Reading a nanobody's interface with a GFA family protein

The starting design is a 114-residue nanobody (VHH), modelled with its three CDR loops and part of its framework against strands and loops of a GFA family protein from a Gammaproteobacteria bacterium. All structures and binding effects here are computed, and none is measured.

Target sequence: MAKSSSSNTASGGYTGSCVCGAISYRAAALRPLWYCHCRQCRNITGHFMAAAQVDLDQIVITGQPKWYYVSATSRYGFCPDCGAQMFWRNDENEYLSVTGGSIDDARNLTVKGHIFAYEKGQYYDLPKADLRYAQHCPPGEL

Starting nanobody: QVQLVESGGGLVQAGGSLRLSCAASGSISRLYVMGWYRQAPGKQRELVAAIASVGLTFYADSVKGRFTLSRDNAKNTVYLQMNSLKPEDTAVYYCNVQGSSIYWGQGTQVTVSS

Numbering is sequential along each chain, not by an antibody scheme. Binder Tyr37, Leu47, Ala50, Phe58, Gln98 and Ile102 gather around the target strand carrying Val60, Ile61 and Thr62. CDR1 reaches target Glu94, and the CDR3 backbone hydrogen-bonds to target Arg75 and Arg89. Each round makes replacements in the binder and compares the result with the parent, the best design so far.

1. Q: Ile102 in CDR3 rests against target Ile61. What is your best estimate: does Ile102Val strengthen, weaken or preserve binding? A: Weakens it greatly, by this estimate, and no reliable pose emerges. Valine is one carbon shorter and may fall short of that hydrophobic partner.

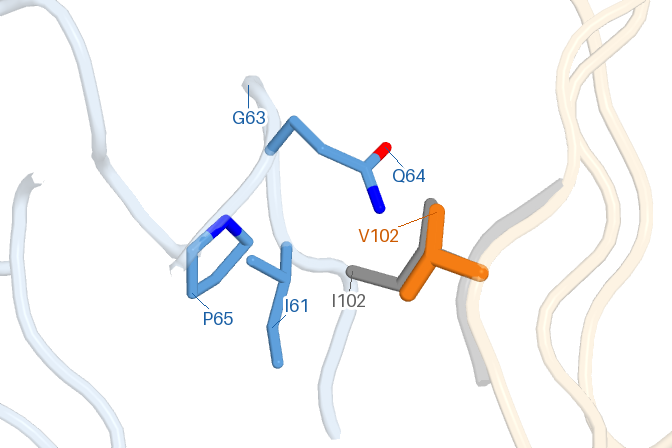
Ile102Val overlaid on the parent's pose near target Ile61, Gln64 and Pro65, with the old side chain gray, the new one orange and target residues blue. Only one of the repeated predictions is pictured each time, with dashes for its possible hydrogen bonds; the text goes by what most predictions agree on, which may be fewer bonds.

2. Q: In CDR2, Ala52 lies against target Asp57, and Leu56 against target Gln58. Will the target be bound less tightly after Ala52Lys/Leu56Asn? A: Yes, far less tightly in the prediction, with no dependable placement. Lysine may crowd the site, or asparagine may lose leucine's packing; the pair cannot tell us which.

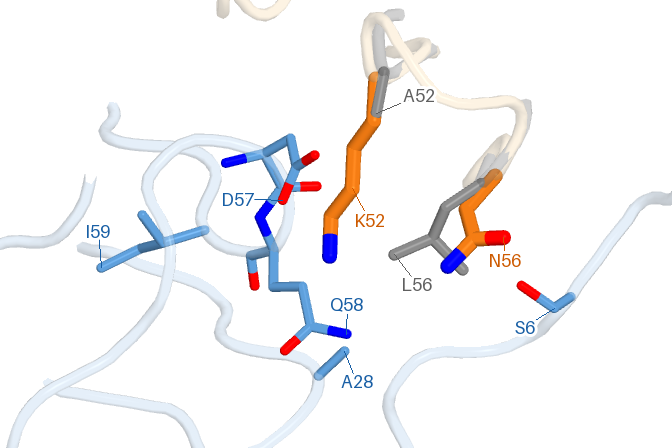
Ala52Lys/Leu56Asn overlaid on the parent's pose near target Asp57 and Gln58.

3. Q: Val33 in CDR1 grazes target Leu56, Asp57, Ile59 and Val60. Would Val33Ile make the binder better? A: Probably not; it looks much worse, and its position on the target becomes uncertain. Light contact need not mean room for another carbon.

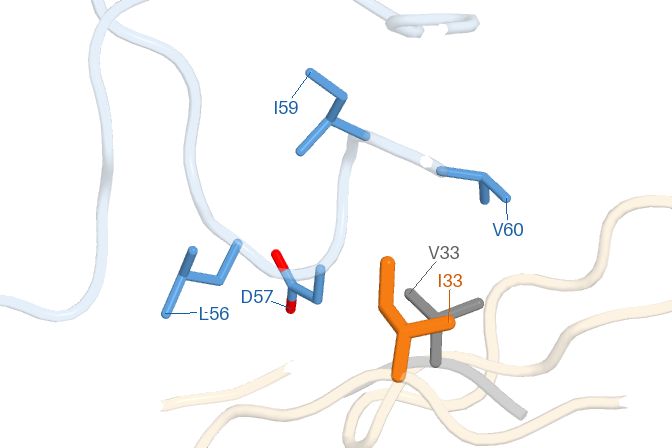
Val33Ile with target Leu56, Asp57, Ile59 and Val60.

4. Q: Ser53 in CDR2 only brushes target Asp57. Would you expect Ser53Arg to help this binder engage the target? A: Yes, it should help. Arginine forms salt bridges with target Asp57 and Glu94, its length and positive charge apparently suiting this acidic pair. This design becomes the parent.

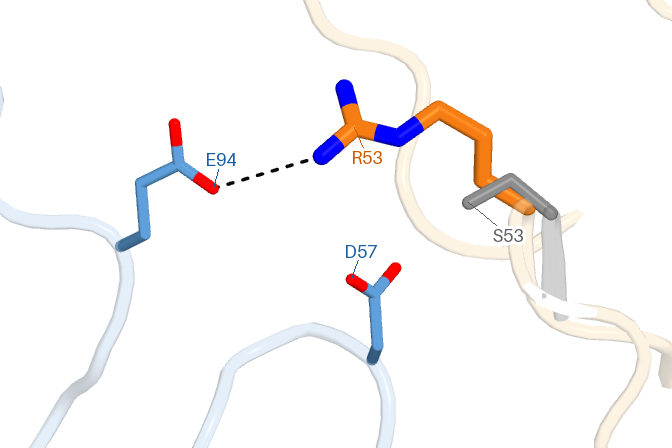
Ser53Arg with target Asp57 and Glu94.

5. Q: Leu56 now contacts target Asn8 and Gln58, while Ile102 meets target Ile61 and Pro65 and hydrogen-bonds through its backbone to target Gln64. Consider Leu56Val/Ile102Asp. Does it raise, lower or preserve binding? A: Lowers predicted binding sharply, leaving no trustworthy pose. Shortening one side chain and putting a charge against nonpolar partners could each be costly.

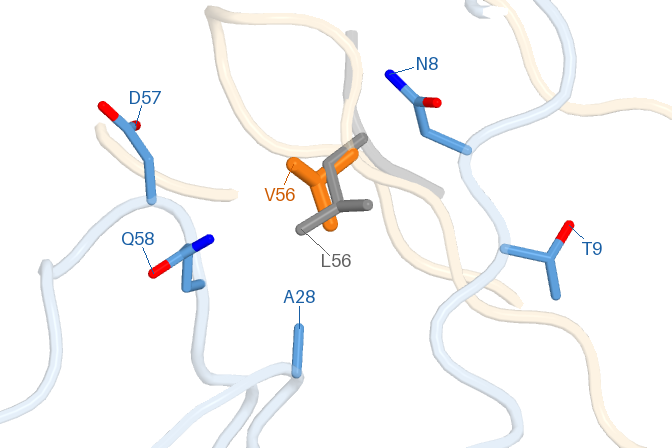
Leu56Val overlaid on the parent's pose near target Asn8 and Gln58.

6. Q: Ala52 sits against target Asp57. By your estimate, does Ala52Ile strengthen, weaken or preserve binding? A: Weakens it severely, by this estimate, and the complex is poorly defined. As with lysine in round 2, a larger side chain may not fit.

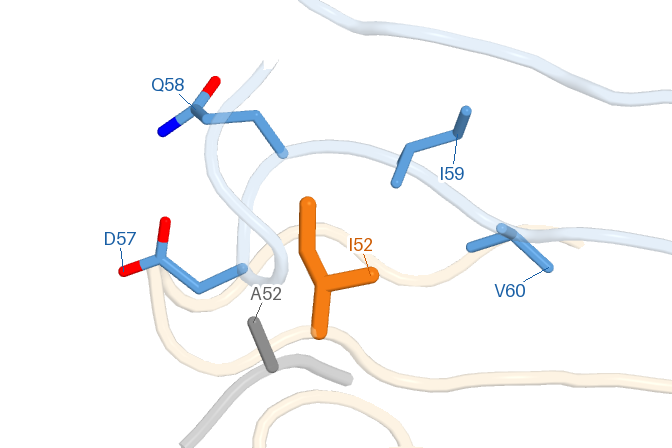
Ala52Ile with target Asp57, Gln58, Ile59 and Val60.

7. Q: Gln98 in CDR3 lies on target Val60 and Ile61 and hydrogen-bonds to the latter's backbone. Will the target be bound less tightly after Gln98Lys? A: Yes, much less tightly, as modelled, with no settled pose. Lysine likely cannot reproduce the amide's bonding and brings charge to a hydrophobic spot.

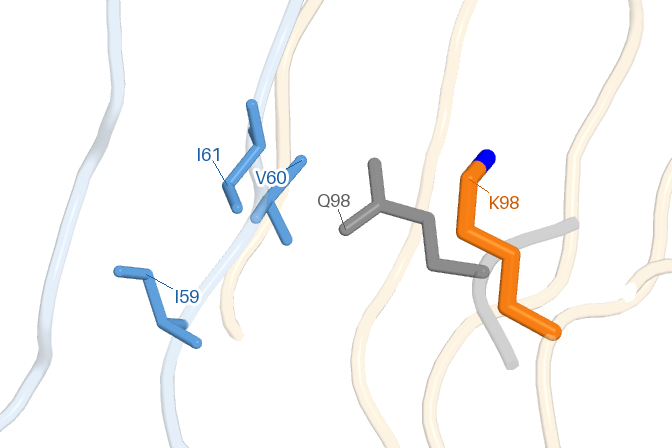
Gln98Lys with target Ile59, Val60 and Ile61.

8. Q: Arg53 pairs with target Asp57 and Glu94. Would Arg53Asn make the binder better? A: Probably not; it looks worse. Asparagine only skims Asp57, and although binder Arg30 gains contact with Glu94, that seems not to repay the lost salt bridges. Like serine, asparagine is probably too short and lacks the charge.

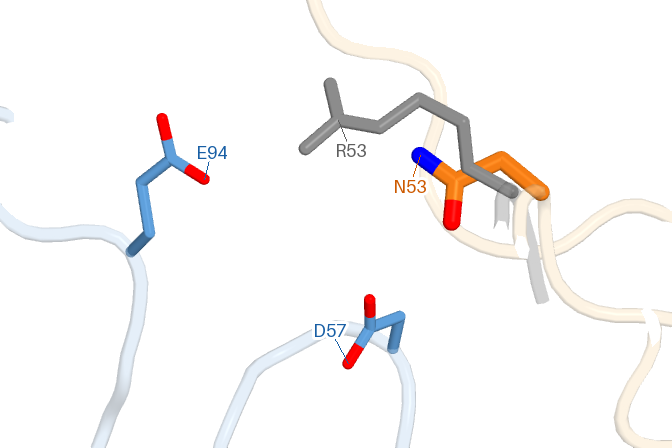
Arg53Asn with target Asp57 and Glu94.

9. Q: Ser100 in CDR3 hydrogen-bonds through its backbone to target Arg75. Would you expect Ser100Ala to help engagement? A: No, predicted engagement seems unaffected. Alanine keeps the backbone bond, suggesting that the hydroxyl is dispensable. The parent keeps serine.

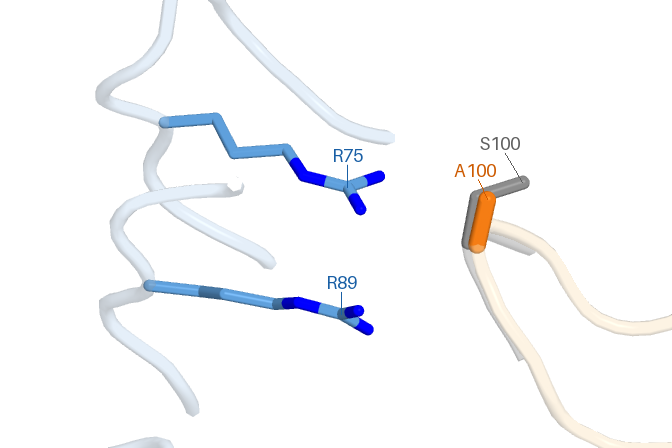
Ser100Ala with target Arg75 and Arg89.

10. Q: Tyr32 in CDR1 contacts target Leu56 and Glu94, and Phe58 in CDR2 covers target Ala10, Arg26, Gln58 and Val60. Consider Tyr32Trp/Phe58Asn. Does it raise, lower or preserve binding? A: Lowers it steeply in the model, which cannot place the binder with confidence. Either the bulkier ring at 32 or the missing ring at 58 could be responsible.

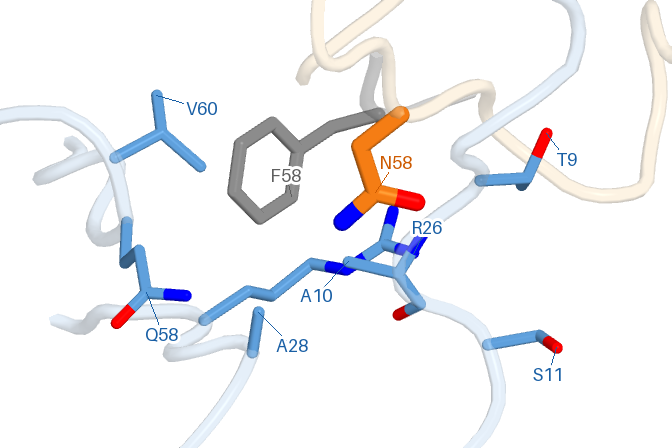
Phe58Asn overlaid on the parent's pose near target Ala10, Arg26, Gln58 and Val60.

11. Q: Phe58 spans that same patch in the parent. What would you estimate for Phe58Ile: stronger, weaker or preserved binding? A: Far weaker, by this estimate, without a reliable pose. Being hydrophobic seems insufficient; a flat ring probably covers target Arg26 and Val60 as neither isoleucine nor asparagine can.

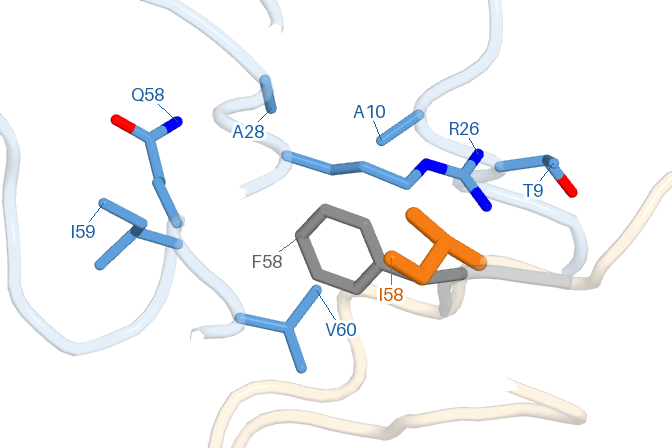
Phe58Ile overlaid on the parent's pose near target Ala10, Arg26, Gln58 and Val60.

12. Q: Gln98 both touches and hydrogen-bonds to the target strand at Ile61. Will the target be bound less tightly after Gln98Trp? A: Yes, far less tightly by prediction, and the docking is uncertain. Together with lysine, this suggests that the site needs glutamine's slim, neutral amide.

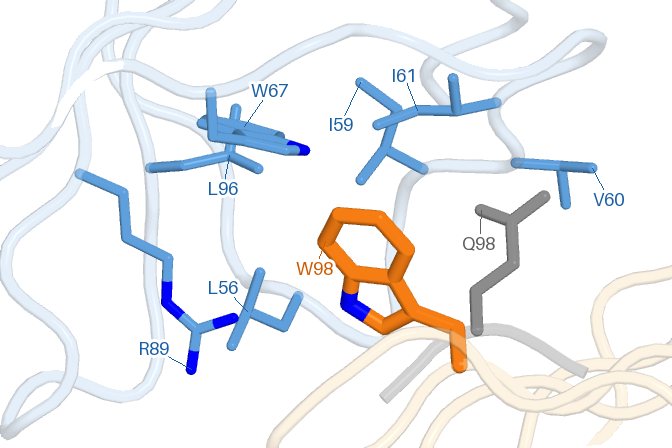
Gln98Trp with target Val60, Ile61, Trp67 and Arg89.

13. Q: Leu56 leans on target Asn8 and Gln58. Would Leu56Val alone make the binder better? A: Probably not; it looks far worse, with no convincing pose. Leucine's reach seems to matter. This replacement could account for round 5 by itself, leaving the effect of Ile102Asp unknown.

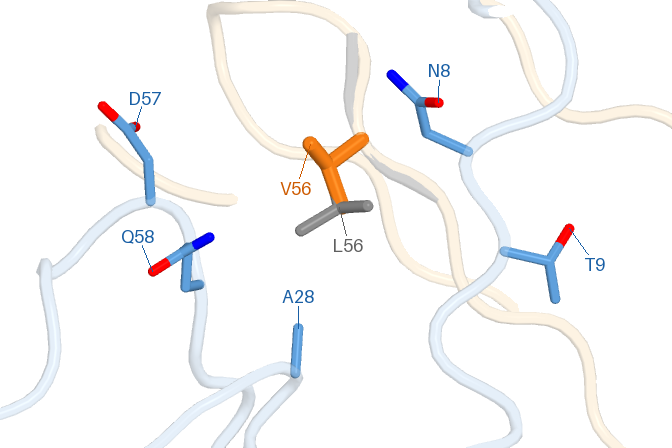
Leu56Val overlaid on the parent's pose near target Asn8 and Gln58.

14. Q: Arg30 in CDR1 hydrogen-bonds to the backbone of target Asp91 and Asn93. Would you expect Arg30Ile to help engagement? A: Yes, it should help. Isoleucine gives up those bonds and only grazes target Glu94, so the contacts do not explain the gain. This design becomes the parent.

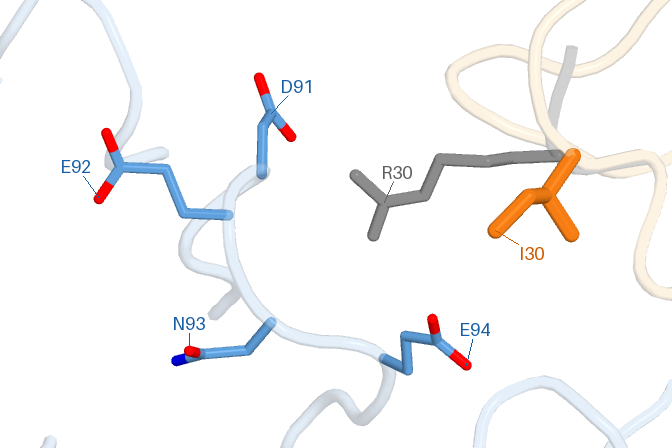
Arg30Ile with target Asp91, Asn93 and Glu94.

15. Q: Thr57 in CDR2 has no lasting target contact, and Gly99 in CDR3 bonds through its backbone to target Arg89. Consider Thr57Tyr/Gly99Lys. Does it raise, lower or preserve binding? A: Lowers predicted binding greatly, and no clear pose remains. Lysine might disturb the loop or repel Arg89, but the tyrosine could equally be responsible.

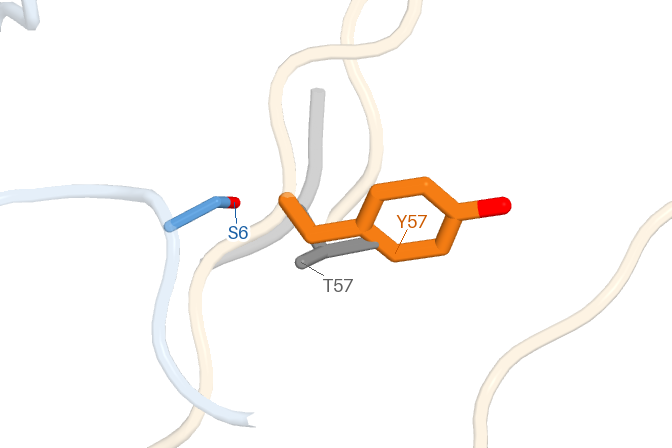
Thr57Tyr overlaid on the parent's pose near target Ser6.

16. Q: Tyr32 meets target Leu56 and Glu94, while Gln98 holds target Val60 and Ile61. In your estimate, does Tyr32Trp/Gln98Trp strengthen, weaken or preserve binding? A: Weakens it greatly, by this estimate, with the placement in doubt. Gln98Trp already does that alone, so little is learned about position 32.

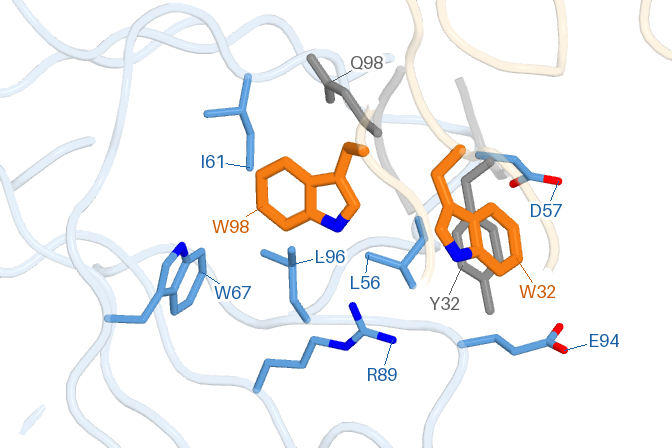
Tyr32Trp/Gln98Trp with target Leu56, Ile61, Arg89 and Glu94.

17. Q: Ala52 nestles against target Asp57. Will the target be bound less tightly after Ala52Asn? A: Yes, much less tightly in the model. Asparagine touches Asp57 and hydrogen-bonds to its backbone, but binder Gln98 loses its packing against target Ile61, and binder Ile102 against target Gln64. Extra bulk here may shift the whole binder, consistent with the isoleucine and lysine variants.

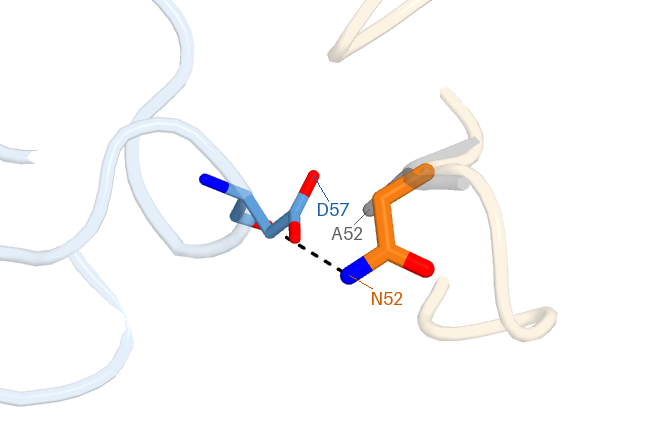
Ala52Asn with target Asp57.

18. Q: Val54 in CDR2 lightly touches target Asp57, and Ser100 has its backbone bond to target Arg75. Would Val54Thr/Ser100Ile make the binder better? A: Probably, yes. Threonine settles against Asp57, isoleucine keeps the backbone bond and adds contact with target Asp91, and binder Thr57 gains a hydrogen bond to the backbone of target Asn8. Closer packing may explain the gain, though neither replacement can be credited alone. Both are kept.

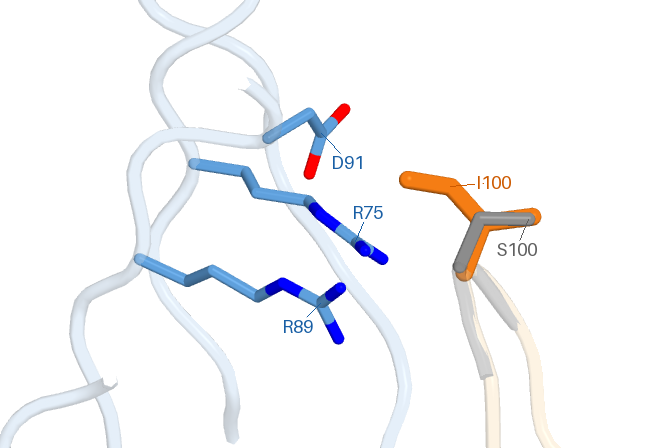
Ser100Ile with target Arg75, Arg89 and Asp91.

The best design overall carries Arg30Ile/Ser53Arg/Val54Thr/Ser100Ile. It is predicted to bind far better than the start, with a confidently modelled interface.

Final nanobody: QVQLVESGGGLVQAGGSLRLSCAASGSISILYVMGWYRQAPGKQRELVAAIARTGLTFYADSVKGRFTLSRDNAKNTVYLQMNSLKPEDTAVYYCNVQGISIYWGQGTQVTVSS

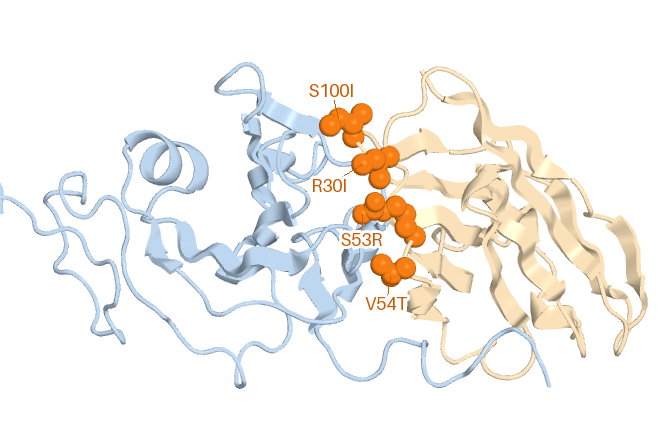
The final complex, with the target pale blue, the binder pale orange and the side chains that differ from the start as orange spheres.

What does this target want? The predictions favor a close fit around its Val60 and Ile61: on the binder, valine at 33, an aromatic ring at 58, glutamine's amide at 98 and isoleucine at 102. Framework Tyr37, Leu47, Ala50 and Trp104 also contact this stretch of the target, though none is varied here. In CDR2, the predictions favor tiny alanine at 52, leucine's reach at 56, and arginine at 53 to bridge target Asp57 and Glu94.

Binder positions 99 and 100 hold target Arg89 and Arg75 through the backbone, and 100 accepts different side chains. Isoleucine is favored at 30 for unclear reasons, as is the pairing of Thr54 with Ile100.

The predictions argue against enlarging binder positions 33 or 52, shortening 53, 56 or 102, removing the ring at 58, and putting lysine or tryptophan at 98. Near the central strand, even one carbon more or less can carry a large predicted cost.